# Reading the interface of a minibinder and a MarR-type protein

Target, an HTH marR-type domain-containing protein from Cellulomonas: MTARSSRTLLTAIEDLARAQRETGALLSRELDCPRSGLTVVRLLSRLGPLPVGDLAERLRIDISVASRQVSALVDAGLVHRTAPDGPGADRRVRTVALTTRGTELAARSRTHLEERAAEAFAGWTADEITAAAVQVQKITAAVQSLHTARTDTAPVPAPPTREQIHA

Starting minibinder, 72 residues: MSESDRETLEELEETAEVIVRHAAGLSVDTVIDNILDITEMYAWQAGSNDDLKKGLAEIAREIISEYLDSLR

Co-folded model of the target and the binder:
């Protein structure tokens, strides 16, 4: 694969990511919920209750950041914290779960996504949609392997901040 | 501005500094997006409190500017 072909693909990926952010902003306004909140709500809808640490891992953000996002969603009545169930569960580890309002928001989000997809891909055949999904999955895996490889290298020194929080 | 509002501004500042501190291995766009995402969550919580929302936006802008300057 040539460097020019790779640059063309990477440019297309960047353009898609920008379009998705713009689409997310529109959905956020229509549903009156921040984009990051909708992401958490949809993740919990797909996977069920999760500890905050698992949420942070899947969102690829720091656990303290995830915890603050969860707190905002608790305040809005969309999620709540529960004790984990089962043998050997650490009762100090709180699980995050959707409320009834959160479940309803997840359903509304899914419906809006389906409506937007029907509009955006109205001229596409089922085969075209399926082929695109396969290629996007391959692209996603390739890009994620780059992030993993870069994360394993020597860390770049953190930029100066008002206060460093490294323990 | 109320004490509660000031505490909220301090929380955003602290959280955004955590994001910047853990920026190694992330693209500049990702770091900025993470800062904007948490800012949006606090602004949403602020509801109709326009003074707090303006303060949140100002802090986010300052932290993003400082982050970008640190990359030179």

The binder began with helices 1 and 2 against the target. On helix 1, Glu11 and Glu14 formed salt bridges with target Arg68. On helix 2, Asp37 paired with target Arg35, while Met41 and Trp44 covered a largely nonpolar target patch around Pro34, Ala72 and Leu73. Glutamates on helices 1 and 3 also reached target Arg162.

Nothing was measured in a laboratory: every structure and outcome here was computed. Each step altered the best design so far, called the reference, and was judged against it.

## The nonpolar patch and its rim

Step 1 put E14K, M41T, W44Y and Q45Y on the binder; predicted affinity decreased sharply relative to the reference, still the starting design. The variant could not be placed reliably on the target. Smaller side chains at 41 and 44 may have uncovered the nonpolar patch, and Lys14 may have repelled target Arg68, but these effects could not be separated.

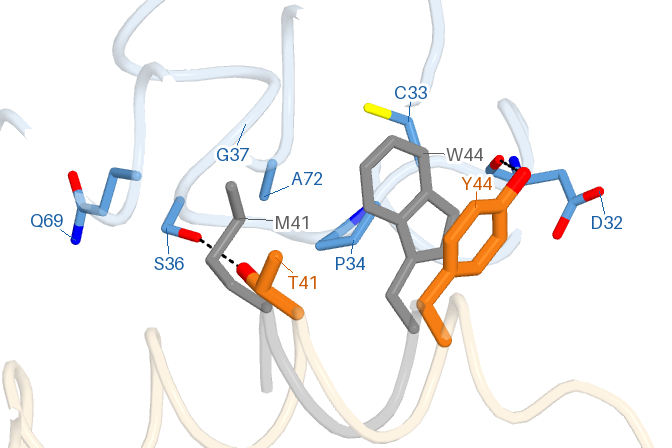
W44Y and M41T near target Asp32, Pro34, Gln69 and Ala72, with old side chains gray, new ones orange and target residues blue. Dashes in these pictures mark polar contacts in a single prediction; the discussion ignores those that don't recur across predictions.

For step 2, D37K and E40Q, much weaker binding was computed. In the reference, binder Asp37 had paired with target Arg35 and rested on Ser36, while binder Glu40 lay against target Pro34. No trustworthy arrangement emerged for the variant. Replacing an acid with lysine opposite an arginine was a plausible source of trouble.

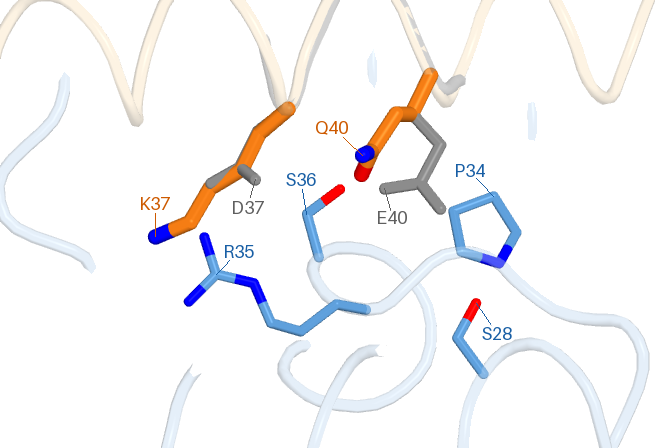
D37K and E40Q, overlaid on the earlier design's pose, beside target Pro34, Arg35 and Ser36.

## Along the target from Arg60 to Gln69

With the reference as the baseline, E17I and I38T in step 3 lowered predicted affinity. On helix 1, Ile17 lost the contact that glutamate had made with target Arg162. On helix 2, Ile38 had leaned on target Arg68, whereas the smaller, polar threonine only grazed target Val65 and Gln69. Either loss could have mattered.

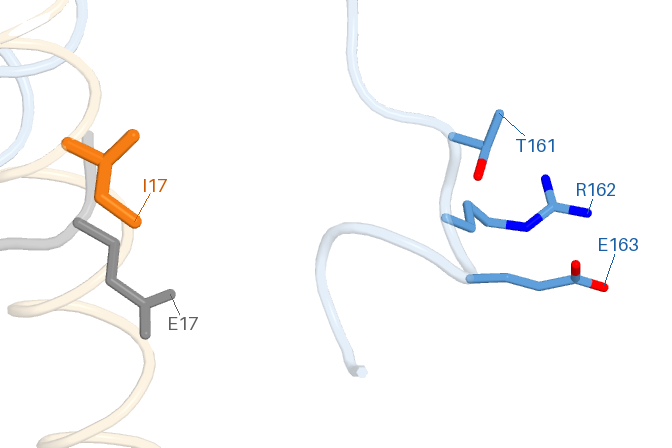
E17I with target Thr161, Arg162 and Glu163.

Step 4, combining E10R, V18I, T30E and N34Q, was predicted to benefit binding, and all four changes entered the reference. Binder Gln34, one methylene longer than asparagine, hydrogen-bonded to the backbone of target Arg60 and settled against Ile61, which Asn34 had only brushed. Binder Ile18 kept valine's contact with target Asp62, binder Glu30 just reached target Arg60, and position 10 stayed out of contact. The binder shifted, losing its Glu11 salt bridge to target Arg68. Extra reach at 34 was an attractive explanation, though it was not isolated.

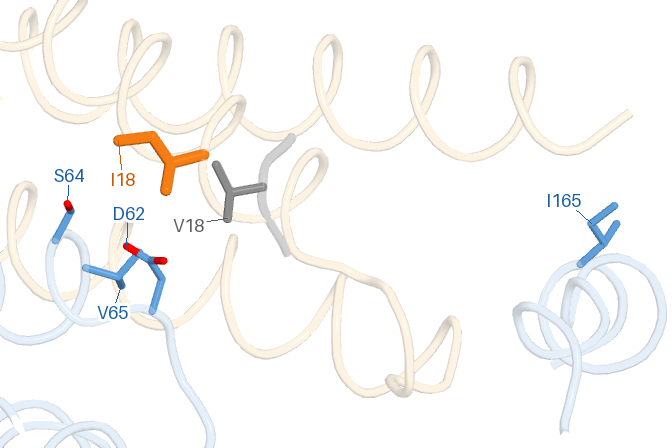
V18I with target Asp62, Ser64, Val65 and Ile165.

For H22K, L26Q, Q34V and I38V in step 5, modelled binding was lower. Binder Val34 still met target Ile61, but its hydrocarbon side chain could not hydrogen-bond to the Arg60 backbone. Gln26, in the binder's loop, bonded there instead, and binder Lys22 rested on target Asp62, while binder Val38 made only glancing contact. The gains apparently did not offset the losses.

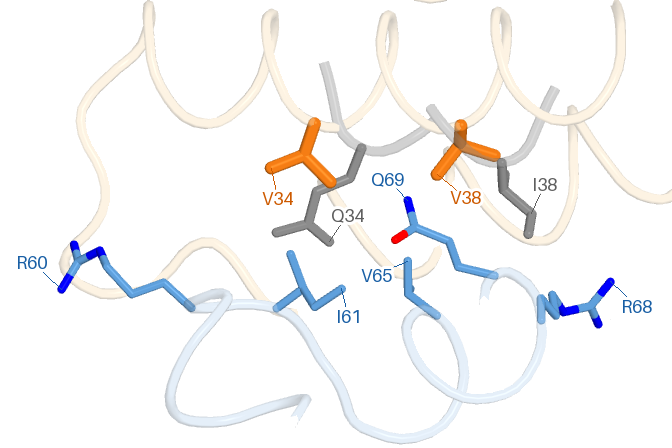
Q34V and I38V facing target Arg60, Ile61, Val65, Arg68 and Gln69.

## The flanks of helix 2

Step 6 introduced E40K and L71A; predicted affinity roughly matched the reference, which was kept. Binder Glu40 had only skimmed target Pro34 and Arg35, and lysine likewise skimmed Pro34 in a shifted pose. Position 71 on helix 3 had no lasting contact before or after. The charge reversal was probably tolerated because position 40 was so little engaged in this design.

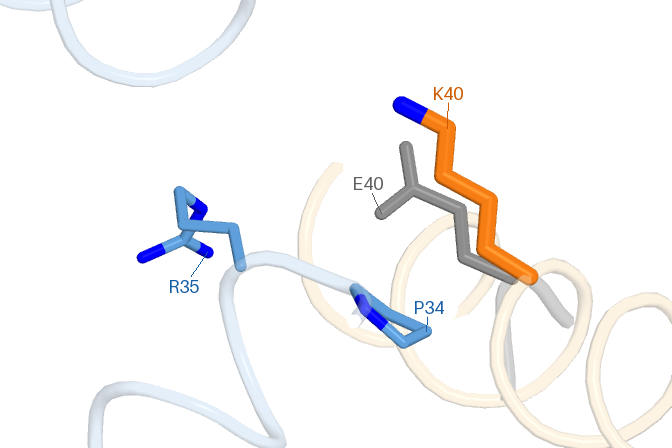
E40K beside target Pro34 and Arg35.

Weaker binding was computed for step 7, L26M and Q34N. Returning to asparagine removed the hydrogen bond to the target Arg60 backbone and loosened contact with Ile61, and the binder moved. Its Met26 only brushed target Arg60 and Thr151. This supported the idea that length mattered at 34, although the loop change could have contributed.

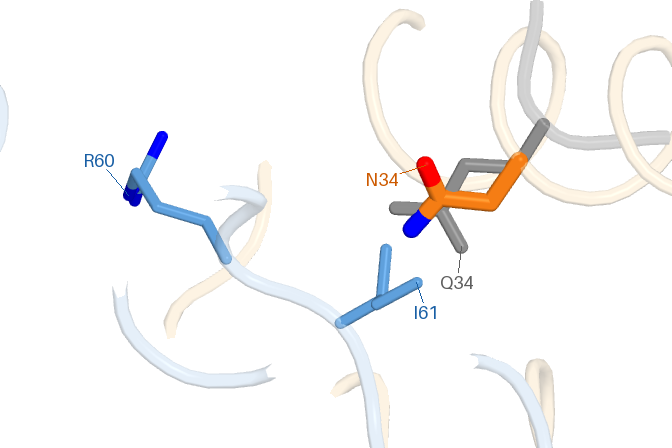
Q34N beside target Arg60 and Ile61.

Against the same reference, E14P and Y42H in step 8 greatly lowered predicted affinity. Binder Glu14 had formed a salt bridge with target Arg68, which binder Tyr42 touched lightly; neither replacement held any contact. The pose shifted and binder Met41 left target Leu73. Proline lacks the backbone amide hydrogen that a helix uses, so it may also have distorted helix 1.

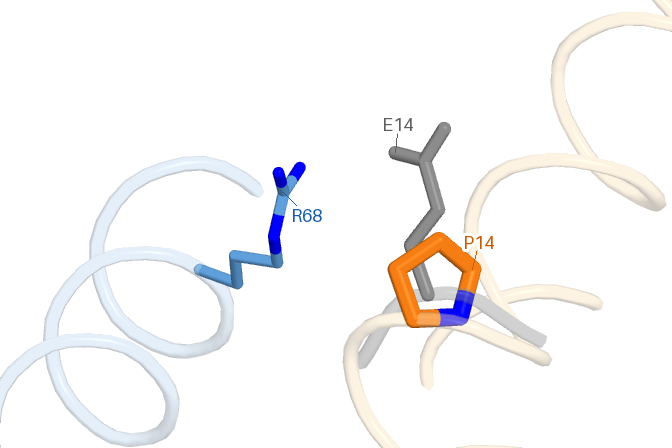
E14P with target Arg68.

D29E and Q34H, in step 9, were predicted to be about neutral for binding and were not carried forward. Although the pose shifted, binder His34 reproduced glutamine's hydrogen bond to the target Arg60 backbone and its contact with Ile61. Position 29 remained unengaged. Histidine seemed to supply the combination of reach and polarity that valine and asparagine had lacked.

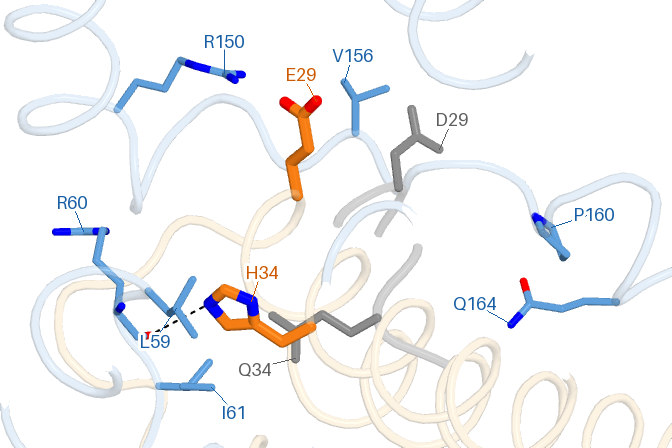
Q34H and D29E, with target residues including Leu59, Arg60 and Ile61.

## The target's arginines

For T15D and L36E in step 10, predicted binding was higher, and this variant became the reference. On helix 1, Asp15 turned threonine's hydrogen bond with target Arg68 into a salt bridge, giving up contact with target Val65. On helix 2, Glu36 paired with target Arg21, where leucine had found no partner. Binder Glu11 regained target Arg68, while binder Asp37 lost its pairing with target Arg35. Both changes set a carboxylate opposite a positive charge, which probably helped, but their shares were unknown.

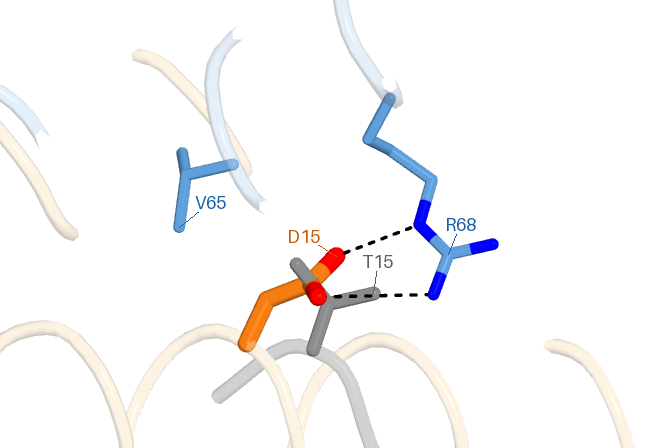
T15D with target Val65 and Arg68.

Step 11 placed L26K and A60G on the binder; expected affinity about matched the reference, so neither was retained. In the loop, Lys26 hydrogen-bonded to the backbone of target Arg60, a residue leucine had scarcely reached. Binder position 60, on helix 3, stayed clear of the target. The shifted pose added further contacts, so the contacts alone did not explain the level result.

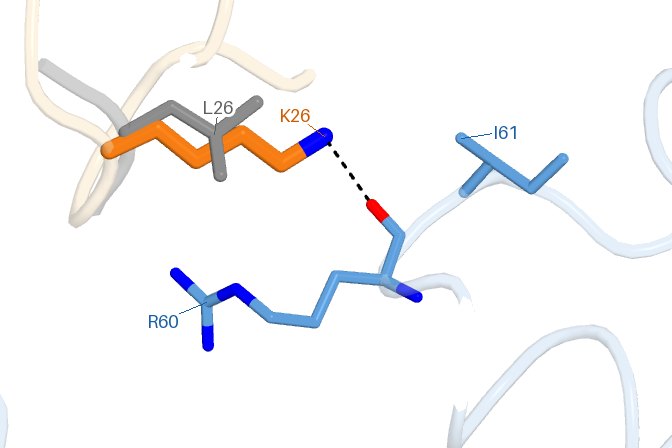
L26K near target Arg60 and Ile61.

The computation for step 12, D15W and Y42W, gave far weaker binding. Binder Trp15 lay against target Ser64 and Val65 but gave up the salt bridge to Arg68. Binder Trp42 rested on that arginine without the hydrogen bond that tyrosine made in the reference. Binder Glu36 also lost target Arg21. Added bulk appeared to be a poor substitute for these polar interactions.

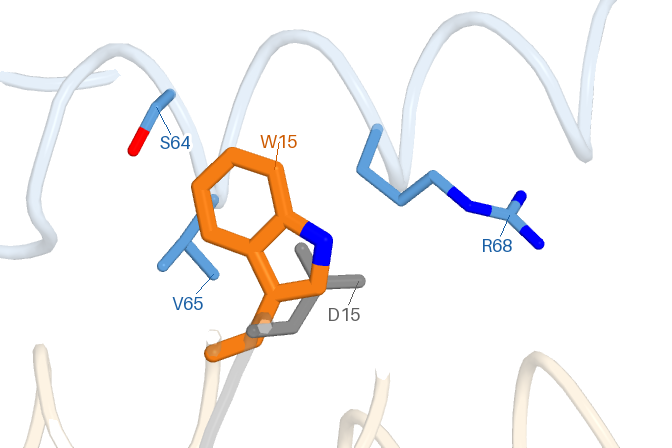
D15W among target Ser64, Val65 and Arg68.

Compared with the reference, E11D, D33E, E40P and Y42Q in step 13 lowered predicted affinity steeply. Binder Glu11 and Tyr42 had held target Arg68, binder Asp33 had paired with target Arg21, and binder Glu40 had by now engaged both the side chain and backbone of target Arg35. The variant had no dependable pose. Proline within helix 2 was a natural suspect, though the altered side-chain lengths could also have spoiled pairings.

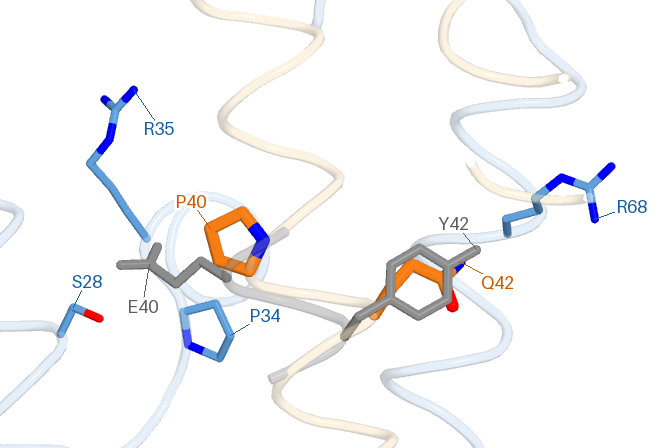
E40P and Y42Q with target Ser28, Pro34, Arg35 and Arg68.

Step 14, A24R with E40T, was predicted to be strongly detrimental to binding. Binder Thr40 kept target Pro34 but lost the salt bridge and backbone hydrogen bond to Arg35; loop position 24 had no stable contact either way. As the pose shifted, binder Glu36 and Asp37 lost their salt bridges to target Arg21, the aspartate turning to target Arg35. Since lysine at 40 had been tolerated in step 6, Glu40 may have become important only in the newer reference, or Arg24 may have done harm indirectly.

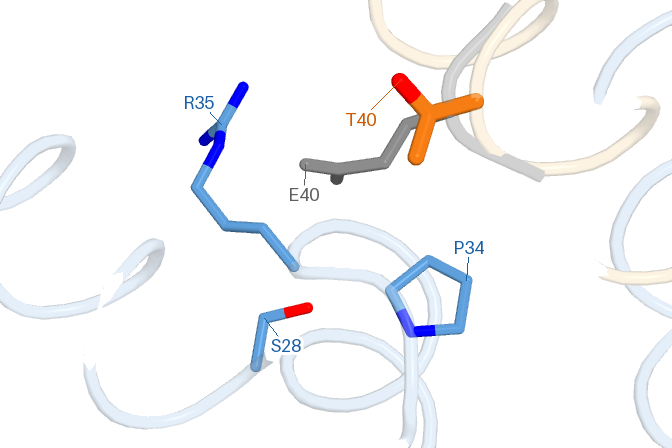
E40T beside target Ser28, Pro34 and Arg35.

## The packing faces of helices 1 and 2

For I18A and E30F in step 15, modelled binding was much lower. Binder Ile18 had covered target Asp62 and Val65, whereas the short alanine merely grazed Ser64. Binder Phe30 lay against target Arg60 but could not replace glutamate's salt bridge. The binder moved, losing its Gly25 backbone hydrogen bond to that arginine and its Asp37 pairing with target Arg21. Lost packing and lost charge could both have contributed.

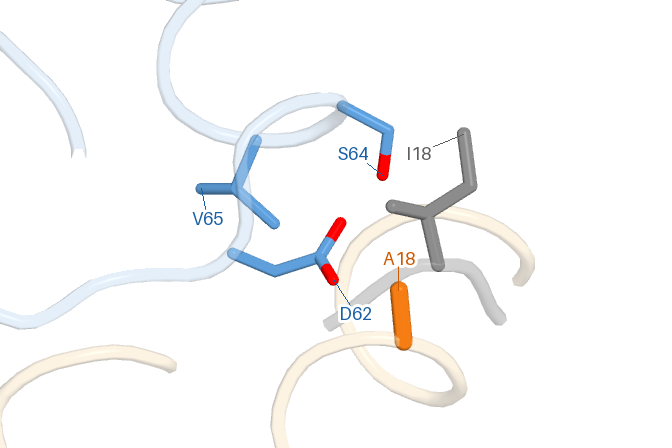
I18A facing target Asp62, Ser64 and Val65.

Step 16 brought G25P, D37S, M41E and Q45E; predicted affinity fell far below the reference. Binder Gly25 had bonded to target Arg60, binder Asp37 had paired with target Arg21, and binder Met41 and Gln45 had rested on target Ala72. With no reliable placement of the variant, explanations stayed tentative: proline may have reshaped the loop, serine removed a charge, and glutamates probably suited the nonpolar patch poorly.

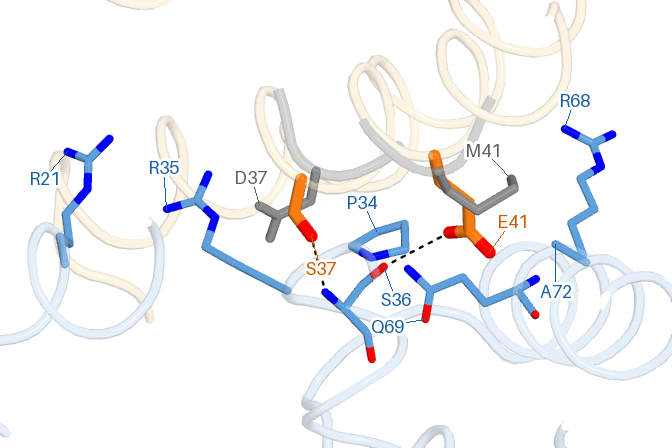
M41E and D37S with target residues including Arg21, Arg35, Ser36 and Ala72.

## The whole interface

The best design was the reference from step 10, carrying E10R, T15D, V18I, T30E, N34Q and L36E. It was predicted to bind far better than the start, with a confidently modelled interface.

Final sequence: MSESDRETLRELEEDAEIIVRHAAGLSVDEVIDQIEDITEMYAWQAGSNDDLKKGLAEIAREIISEYLDSLR

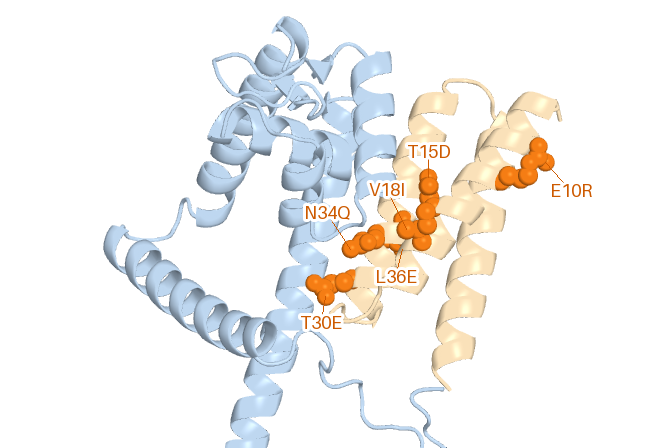
The final complex, with the target pale blue, the binder pale orange and side chains that differ from the start as orange spheres.

The predictions favored a binder that met the target's arginines with acids: Glu11 and Asp15 for target Arg68, assisted by a hydrogen bond from binder Tyr42; Glu30 for target Arg60; Asp33, Glu36 and Asp37 for target Arg21; and Glu40 for target Arg35. At binder position 34 they favored glutamine or histidine, polar and long enough to reach the target Arg60 backbone. Nonpolar packing came from binder Ile18 and Ile19 on target Val65, and from binder Met41 and Trp44 around target Ala72, with the tryptophan spanning the patch from Pro34 to Leu78.

The predictions disfavored variants with proline in the contacting helices or at loop position 25, smaller or charged replacements for the packing residues, or engaged acids exchanged for neutral or positive side chains. Because every step combined changes, these overall patterns were better supported than the verdict on any single substitution.